# Editing an antibody Fv against a Bacillales tRNA methyltransferase

Target sequence, possibly a single domain of the enzyme: MKIFENIINHKINTITTDELLKYAKQFHIKITRQQAHDIANYLHGSNINIFDHSGRKTVIKEIAKIAGPETAKELNKLFVQFTK

Starting Fv: VH: EVQLQESGPSLVKPSQTLSLTCSVTGDSIDYDFWSWIRKFPGNKLEYMGYINYEGNTYYHPSLKSRISITRDTSKNQHYLQLSSVTTEDTATYYCANIVLDYWGEGTLVTVSA VL: DIVLTQSPATLSVTPGDSVSLSCRASQSVFRILHWYQQKSHESPRLLIKYASILESGIPSRFSGSGSGTDFTLSINSVETEDFGMYFCQQDLGLPYTFGGGTKLEIK

Modelled complex:
Amino acid sequence: MKIFENIINHKINTITTDELLKYAKQFHIKITRQQAHDIANYLHGSNINIFDHSGRKTVIKEIAKIAGPETAKELNKLFVQFTK
Amino acid sequence: EVQLQESGPSLVKPSQTLSLTCSVTGDSIDYDFWSWIRKFPGNKLEYMGYINYEGNTYYHPSLKSRISITRDTSKNQHYLQLSSVTTEDTATYYCANIVLDYWGEGTLVTVSA
Amino acid sequence: DIVLTQSPATLSVTPGDSVSLSCRASQSVFRILHWYQQKSHESPRLLIKYASILESGIPSRFSGSGSGTDFTLSINSVETEDFGMYFCQQDLGLPYTFGGGTKLEIK
């Protein structure tokens, strides 16, 4: 499980704008190209552990600043699909 | 609703370039990025590559030296070129969106002398 | 590349039977695995996304399960319209890949 968590965290921390737009489209999450770019840039430098409650809360808060709280909530559902 | 339709020659000679057009209606090429997929005889599917909303591309490593995906946003079209074809390139070619939930009807391209 | 191996290659059933189709990944794709149906002379049709989420308009007799490397598509009480090819597909990592397919045919 720890190895699994490290792989997921790495994927999220290195997610590209293209990947984020693709996954968002699969979940019918409306984000703009600029929002996806800004979110991906935030995630690249964050080294966030989404399996940690505090880390996940921080990620969602920052995404909410970029794209609004509703979009951030929807993206959190997407992150859950990566975890199980 | 999005509709995609492939068009182009159904017969191509070895060593020539295979050229296909995907025409998109009901959505804008500017917002989505589009994929090309092919299905070989025997039902093997291969993801060939994509072109994104900025015109940047990804190509399957095995095709990288021979493939080109381009677009014309004013016509809502994107294009596949595959150079130096052999009989092993005989397949049904599909265009699709990046999430692969909208597919064109497919067009069979036969490479034969 | 992430290799997806489907089994069986062919599954012969009578309408009304319930069936399960297997897809195994060469490495974990977590839940990032999708199922497609392709009937003769048609393009692929998305059935299930993210291992278990039924696509809109797909009958509830279809279901998916699994995560990691082992995935199953189940059809409860097969109908005559269900015969054709079934493919699994992963888009976790490039190149995106498909399984070799399972042909569902009438017995």

The site is mostly helical. The heavy chain meets target Asp18, Leu21, Lys25 and Arg33, while the light chain covers Phe4, Ile7, Ile8, Lys11, Tyr23, Phe27, His28 and several residues from Leu78 to Lys84. Both chains reach Lys22 and Gln26.

Binder residues carry the prefix H: or L:, target residues carry none, and numbering runs sequentially along each chain. Each mutant is compared with the parent, meaning the best design so far. All structures and effects here come from computation, with nothing measured experimentally.

## L:D91N

L:D91N is predicted to diminish binding sharply. In the parent, L:Asp91 in CDR-L3 forms a salt bridge with Lys22, a hydrogen bond to Gln26 and backbone hydrogen bonds to Lys22 and Tyr23. The mutant cannot be placed reliably on the target. Asparagine keeps the shape but drops the charge, which suggests that the salt bridge matters.

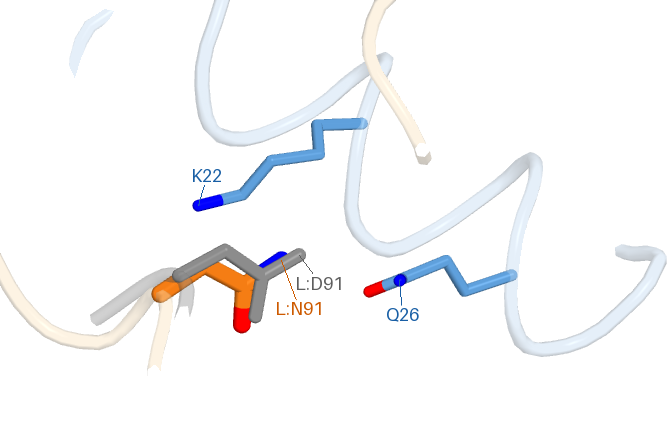
L:D91N beside Lys22 and Gln26, with the old side chain gray, the new one orange and target residues blue. The close-ups each come from a single predicted structure, whose polar contacts are dashed; the text counts only contacts that most of the models share.

## H:Y50I + L:Y50T

Together, H:Y50I + L:Y50T are predicted to diminish binding. H:Tyr50 in CDR-H2 hydrogen-bonds to Asp18. L:Tyr50 in CDR-L2 hydrogen-bonds to Gln26 and lies against Gln26, Phe27, Leu78 and Gln81. Two short, branched side chains probably cannot span the same gaps, but the mutant's pose is uncertain and either edit could be responsible.

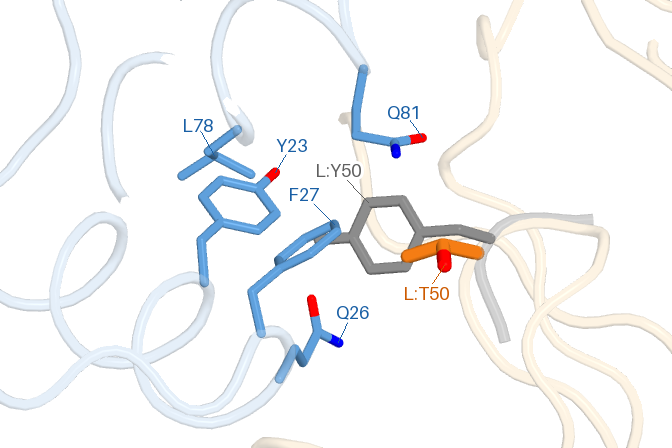
L:Y50T with Tyr23, Gln26, Phe27, Leu78 and Gln81.

## H:Y50N + H:I98N

The model also predicts diminished binding for H:Y50N + H:I98N, with no dependable pose. Asparagine may be too short to inherit H:Tyr50's bond to Asp18. In CDR-H3, it puts a polar group where H:Ile98 offers Lys22 a nonpolar surface. The two effects cannot be separated.

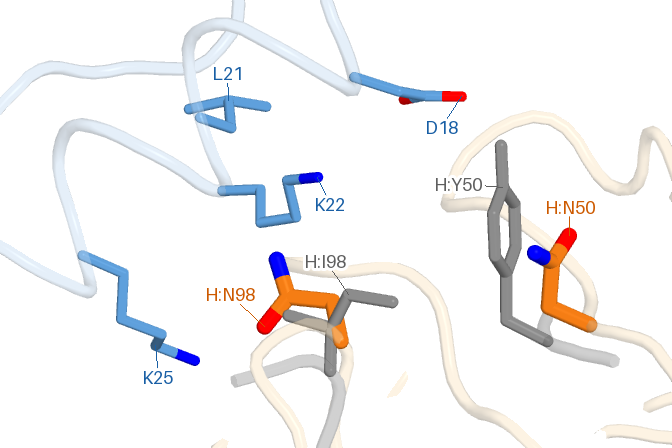
H:Y50N + H:I98N near Asp18, Leu21, Lys22 and Lys25.

## H:N52R

A large loss of binding is predicted for H:N52R. H:Asn52 in CDR-H2 sits against Asp18 and hydrogen-bonds to it. Arginine might seem a natural partner for an aspartate, yet no trustworthy complex emerges. Its long, charged side chain may not fit so close a contact.

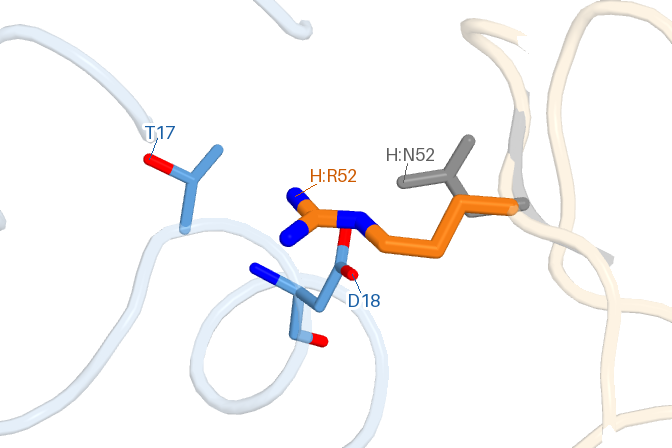
H:N52R laid onto the parent's pose, with Thr17 and Asp18.

## L:Y50F

L:Y50F is predicted to boost binding. Removing the hydroxyl costs a hydrogen bond to Gln26, but L:His34 now supplies one. The ring still touches Gln26, Phe27 and Leu78, and trades Gln81 for Tyr23. This largely hydrophobic patch seems to suit a nonpolar ring, provided Gln26 finds another partner. The mutant becomes the parent.

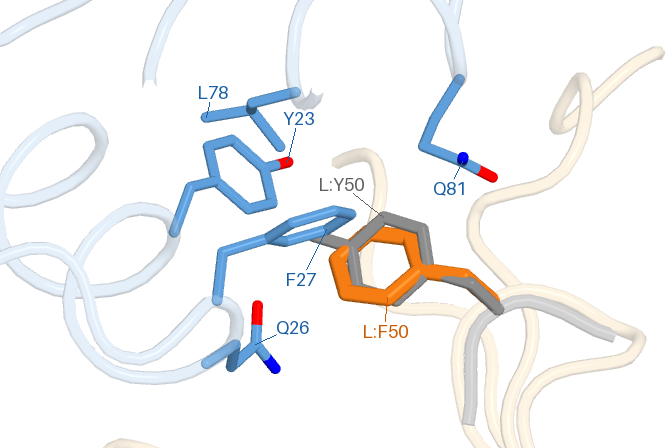
L:Y50F among Tyr23, Gln26, Phe27, Leu78 and Gln81.

## L:D91S

With L:D91S, predicted binding diminishes steeply and the pose becomes unreliable. Serine can hydrogen-bond, but it is shorter than L:Asp91 and cannot form the salt bridge to Lys22. As with asparagine, polarity alone appears insufficient.

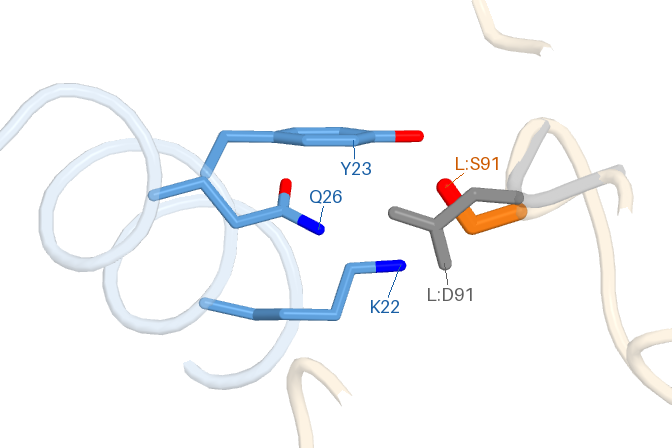
L:D91S laid onto the parent's pose, with Lys22, Tyr23 and Gln26.

## L:D91M

L:D91M is likewise predicted to diminish binding greatly, leaving the placement in doubt. Methionine offers neither a charge for Lys22 nor a good hydrogen-bonding group for Gln26. Three different neutral replacements now point to the carboxylate as the feature that counts.

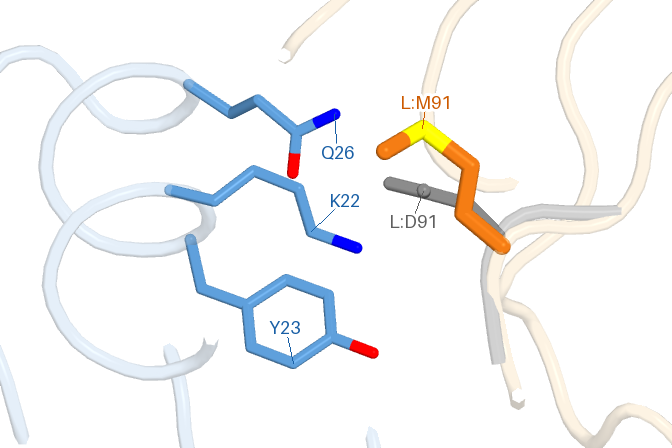
L:D91M on the parent's pose, next to Lys22, Tyr23 and Gln26.

## H:V99W

Binding is predicted to diminish substantially with H:V99W. H:Val99 in CDR-H3 nestles against Lys22, Lys25 and Gln26 along one helix face. Tryptophan probably overfills that space, although there is no reliable pose to confirm a clash.

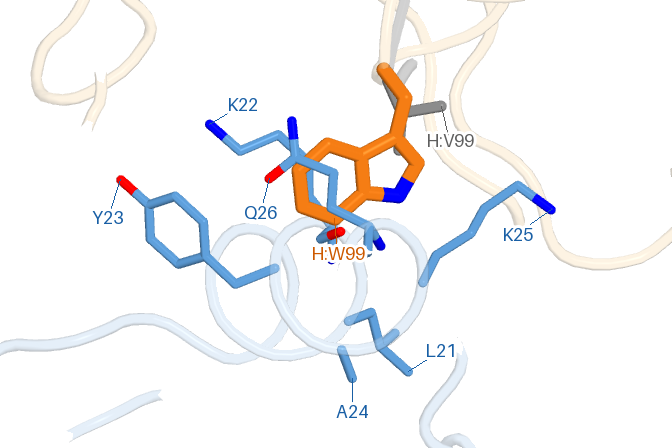
H:V99W laid onto the parent's pose, with target residues Leu21 through Gln26.

## H:N97Y

H:N97Y leaves predicted binding essentially unchanged. Both side chains at this CDR-H3 position only graze Lys25. Elsewhere, H:Asp32 gains a salt bridge to Arg33 but approaches the like-charged Asp18, and H:Phe33 reaches Lys22. Packing is lost between H:Tyr50 and Asp18, H:Tyr53 and Leu21, and H:Ile98 and Lys22. These shifts seem to cancel, and the parent stays.

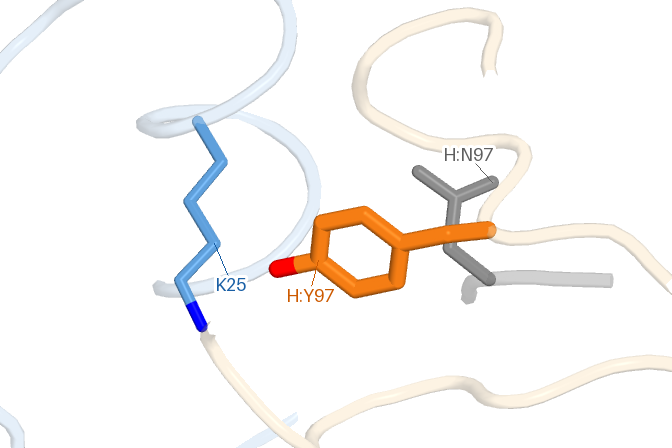
H:N97Y beside Lys25.

## H:Y53T

Little change in binding is predicted for H:Y53T. H:Tyr53 in CDR-H2 rests on Leu21 and Arg33, whereas threonine hydrogen-bonds to Arg33. H:Phe33 picks up Leu21 and H:Glu54 forms a salt bridge with Arg33, while H:Tyr50 stops packing against Asp18. Neighbors apparently compensate for the missing ring. The edit is not kept.

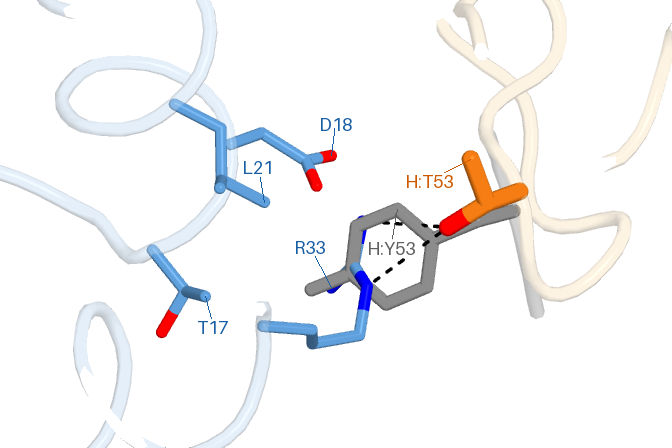
H:Y53T with Thr17, Asp18, Leu21 and Arg33.

## L:I32R + L:I53S

L:I32R + L:I53S are predicted to diminish binding heavily, and the complex is poorly defined. In the parent, L:Ile32 in CDR-L1 contacts Tyr23 and Phe82, and L:Ile53 in CDR-L2 contacts Phe27. Both edits put polar groups against aromatic surfaces, a plausible cost that cannot be assigned to either alone.

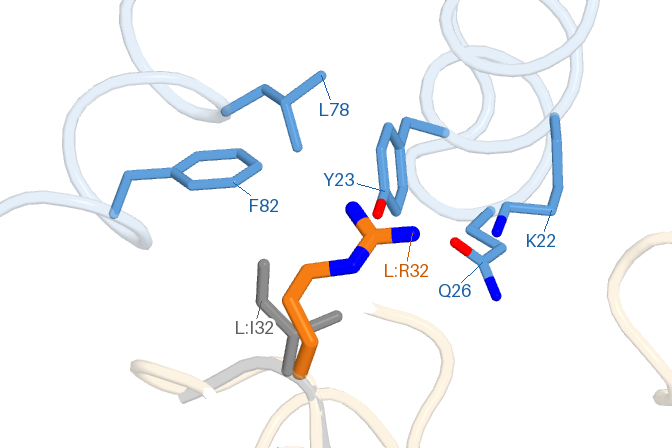
L:I32R laid onto the parent's pose, with Lys22, Tyr23, Gln26, Leu78 and Phe82.

## L:F30A

L:F30A is predicted to boost binding strongly. L:Phe30 in CDR-L1 lies on Phe4, Ile7 and Ile8, while alanine touches Phe4 and Phe82. L:Ser28 now reaches Phe4, and L:Arg31 gains hydrogen bonds to Gln81, including one between backbones. The smaller residue probably lets the loop settle closer. That appears to outweigh the loss of L:Phe50's contact with Tyr23 and of hydrogen bonds to Lys22 from L:Tyr96 and the L:Asp91 backbone. This mutant is the new parent.

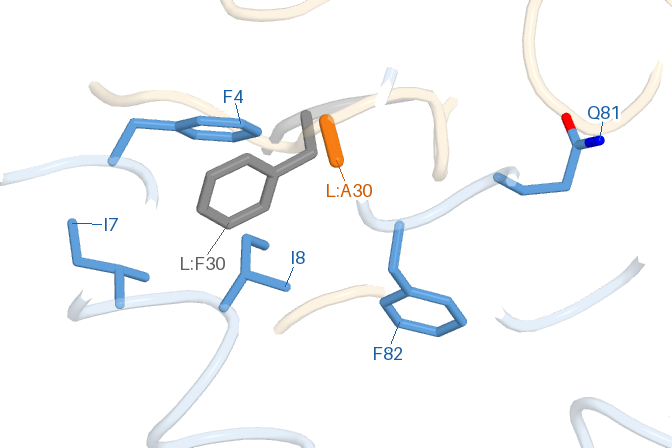
L:F30A with Phe4, Ile7, Ile8, Gln81 and Phe82.

## H:Y50K

H:Y50K is predicted to diminish binding. Despite its complementary charge, lysine makes no lasting contact with Asp18 or any other target residue, so the tyrosine's hydrogen bond goes unreplaced. A new H:Asp32 salt bridge to Lys25 and a restored L:Tyr96 bond to Lys22 do not make up the difference. The rigid ring may be what holds a donor in position.

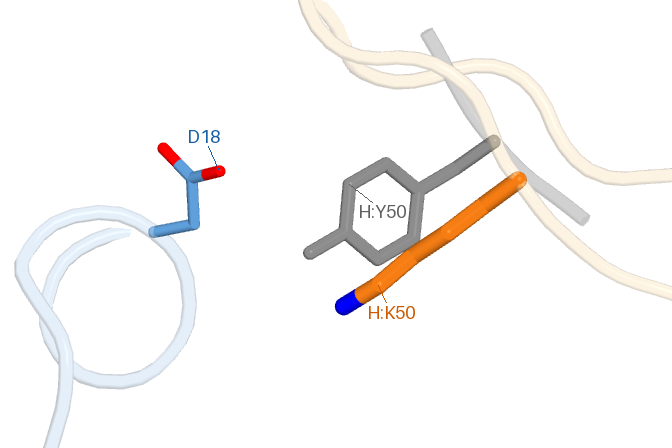
H:Y50K near Asp18.

## H:N52Q + L:I53L

Predicted binding holds about level with H:N52Q + L:I53L. Glutamine keeps asparagine's hydrogen bond and packing with Asp18, and leucine keeps isoleucine's contact with Phe27. Both preserve the original chemistry, which likely explains the tolerance. Neither is carried forward.

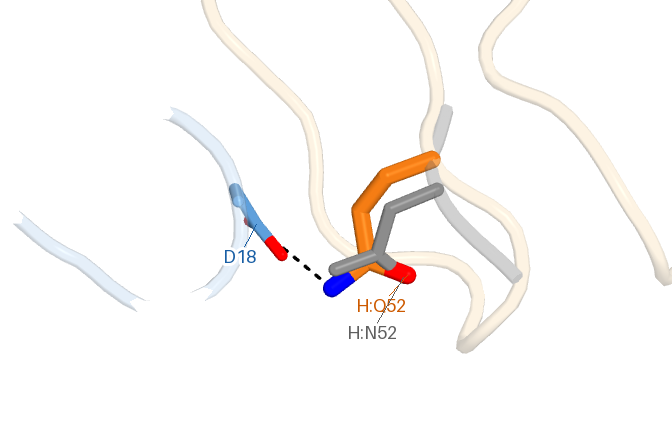
H:N52Q beside Asp18.

## L:F50H + L:Y96I

For L:F50H + L:Y96I, the prediction is severely diminished binding and an uncertain pose. Histidine brings a smaller, more polar ring to L:Phe50's place against Gln26, Phe27, Leu78 and Gln81. Isoleucine removes the CDR-L3 ring that lies against Lys22. Either change could undermine the interface.

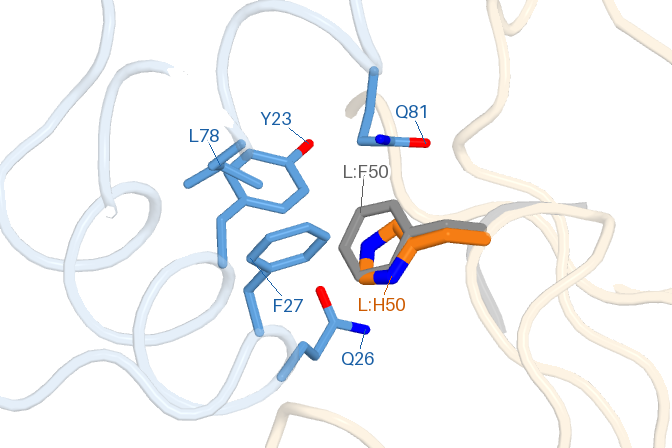
L:F50H laid onto the parent's pose, with Tyr23, Gln26, Phe27, Leu78 and Gln81.

## H:I29D + L:S28M

H:I29D + L:S28M are predicted to boost binding. H:Ile29 in CDR-H1 has no consistent target contact, whereas aspartate forms a salt bridge with Lys25. In CDR-L1, methionine keeps serine's contact with Phe4 and offers it more nonpolar surface. Both are plausible gains, though neither is tested alone. The pair is kept.

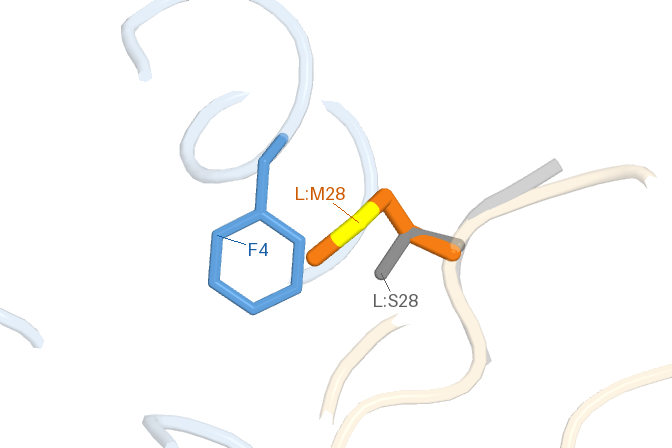
L:S28M beside Phe4.

## What the target favors

The best design carries L:Y50F + L:F30A + H:I29D + L:S28M. It has a confidently modelled interface and is predicted to bind far better than the start.

Final Fv: VH: EVQLQESGPSLVKPSQTLSLTCSVTGDSDDYDFWSWIRKFPGNKLEYMGYINYEGNTYYHPSLKSRISITRDTSKNQHYLQLSSVTTEDTATYYCANIVLDYWGEGTLVTVSA VL: DIVLTQSPATLSVTPGDSVSLSCRASQMVARILHWYQQKSHESPRLLIKFASILESGIPSRFSGSGSGTDFTLSINSVETEDFGMYFCQQDLGLPYTFGGGTKLEIK

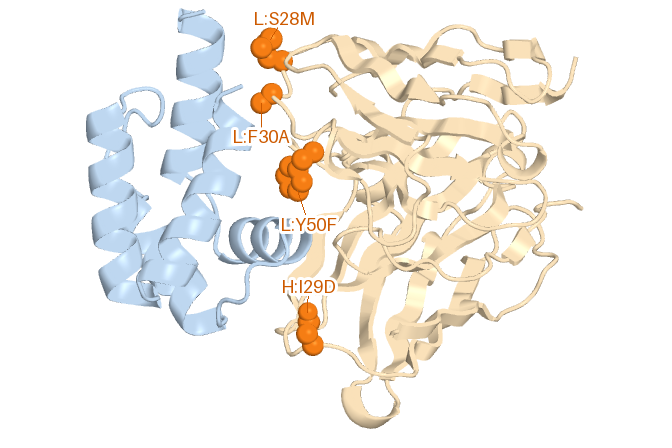
The final complex, with the target pale blue, the binder pale orange and side chains that differ from the start as orange spheres.

The predictions favor a polar core around Lys22 and Gln26, anchored by the negative charge of L:Asp91. Compact H:Val99 packs alongside, with H:Ile98 and L:Tyr96 against Lys22 and L:His34 bonding to Gln26. Asp18 is best served by neutral hydrogen-bond donors: tyrosine at H:50 and an amide at H:52. An aspartate at H:29 can pair with Lys25, while H:53 and H:97 tolerate the substitutions tried.

On the target's aromatic surfaces, the predictions favor phenylalanine at L:50 and a small residue at L:30, which appears to let L:Arg31 bond to Gln81. Evidence from paired edits also supports nonpolar side chains at L:28, L:32 and L:53. They argue against neutralizing L:91, crowding H:99, or placing long positive side chains at H:50 or H:52 simply because Asp18 is nearby.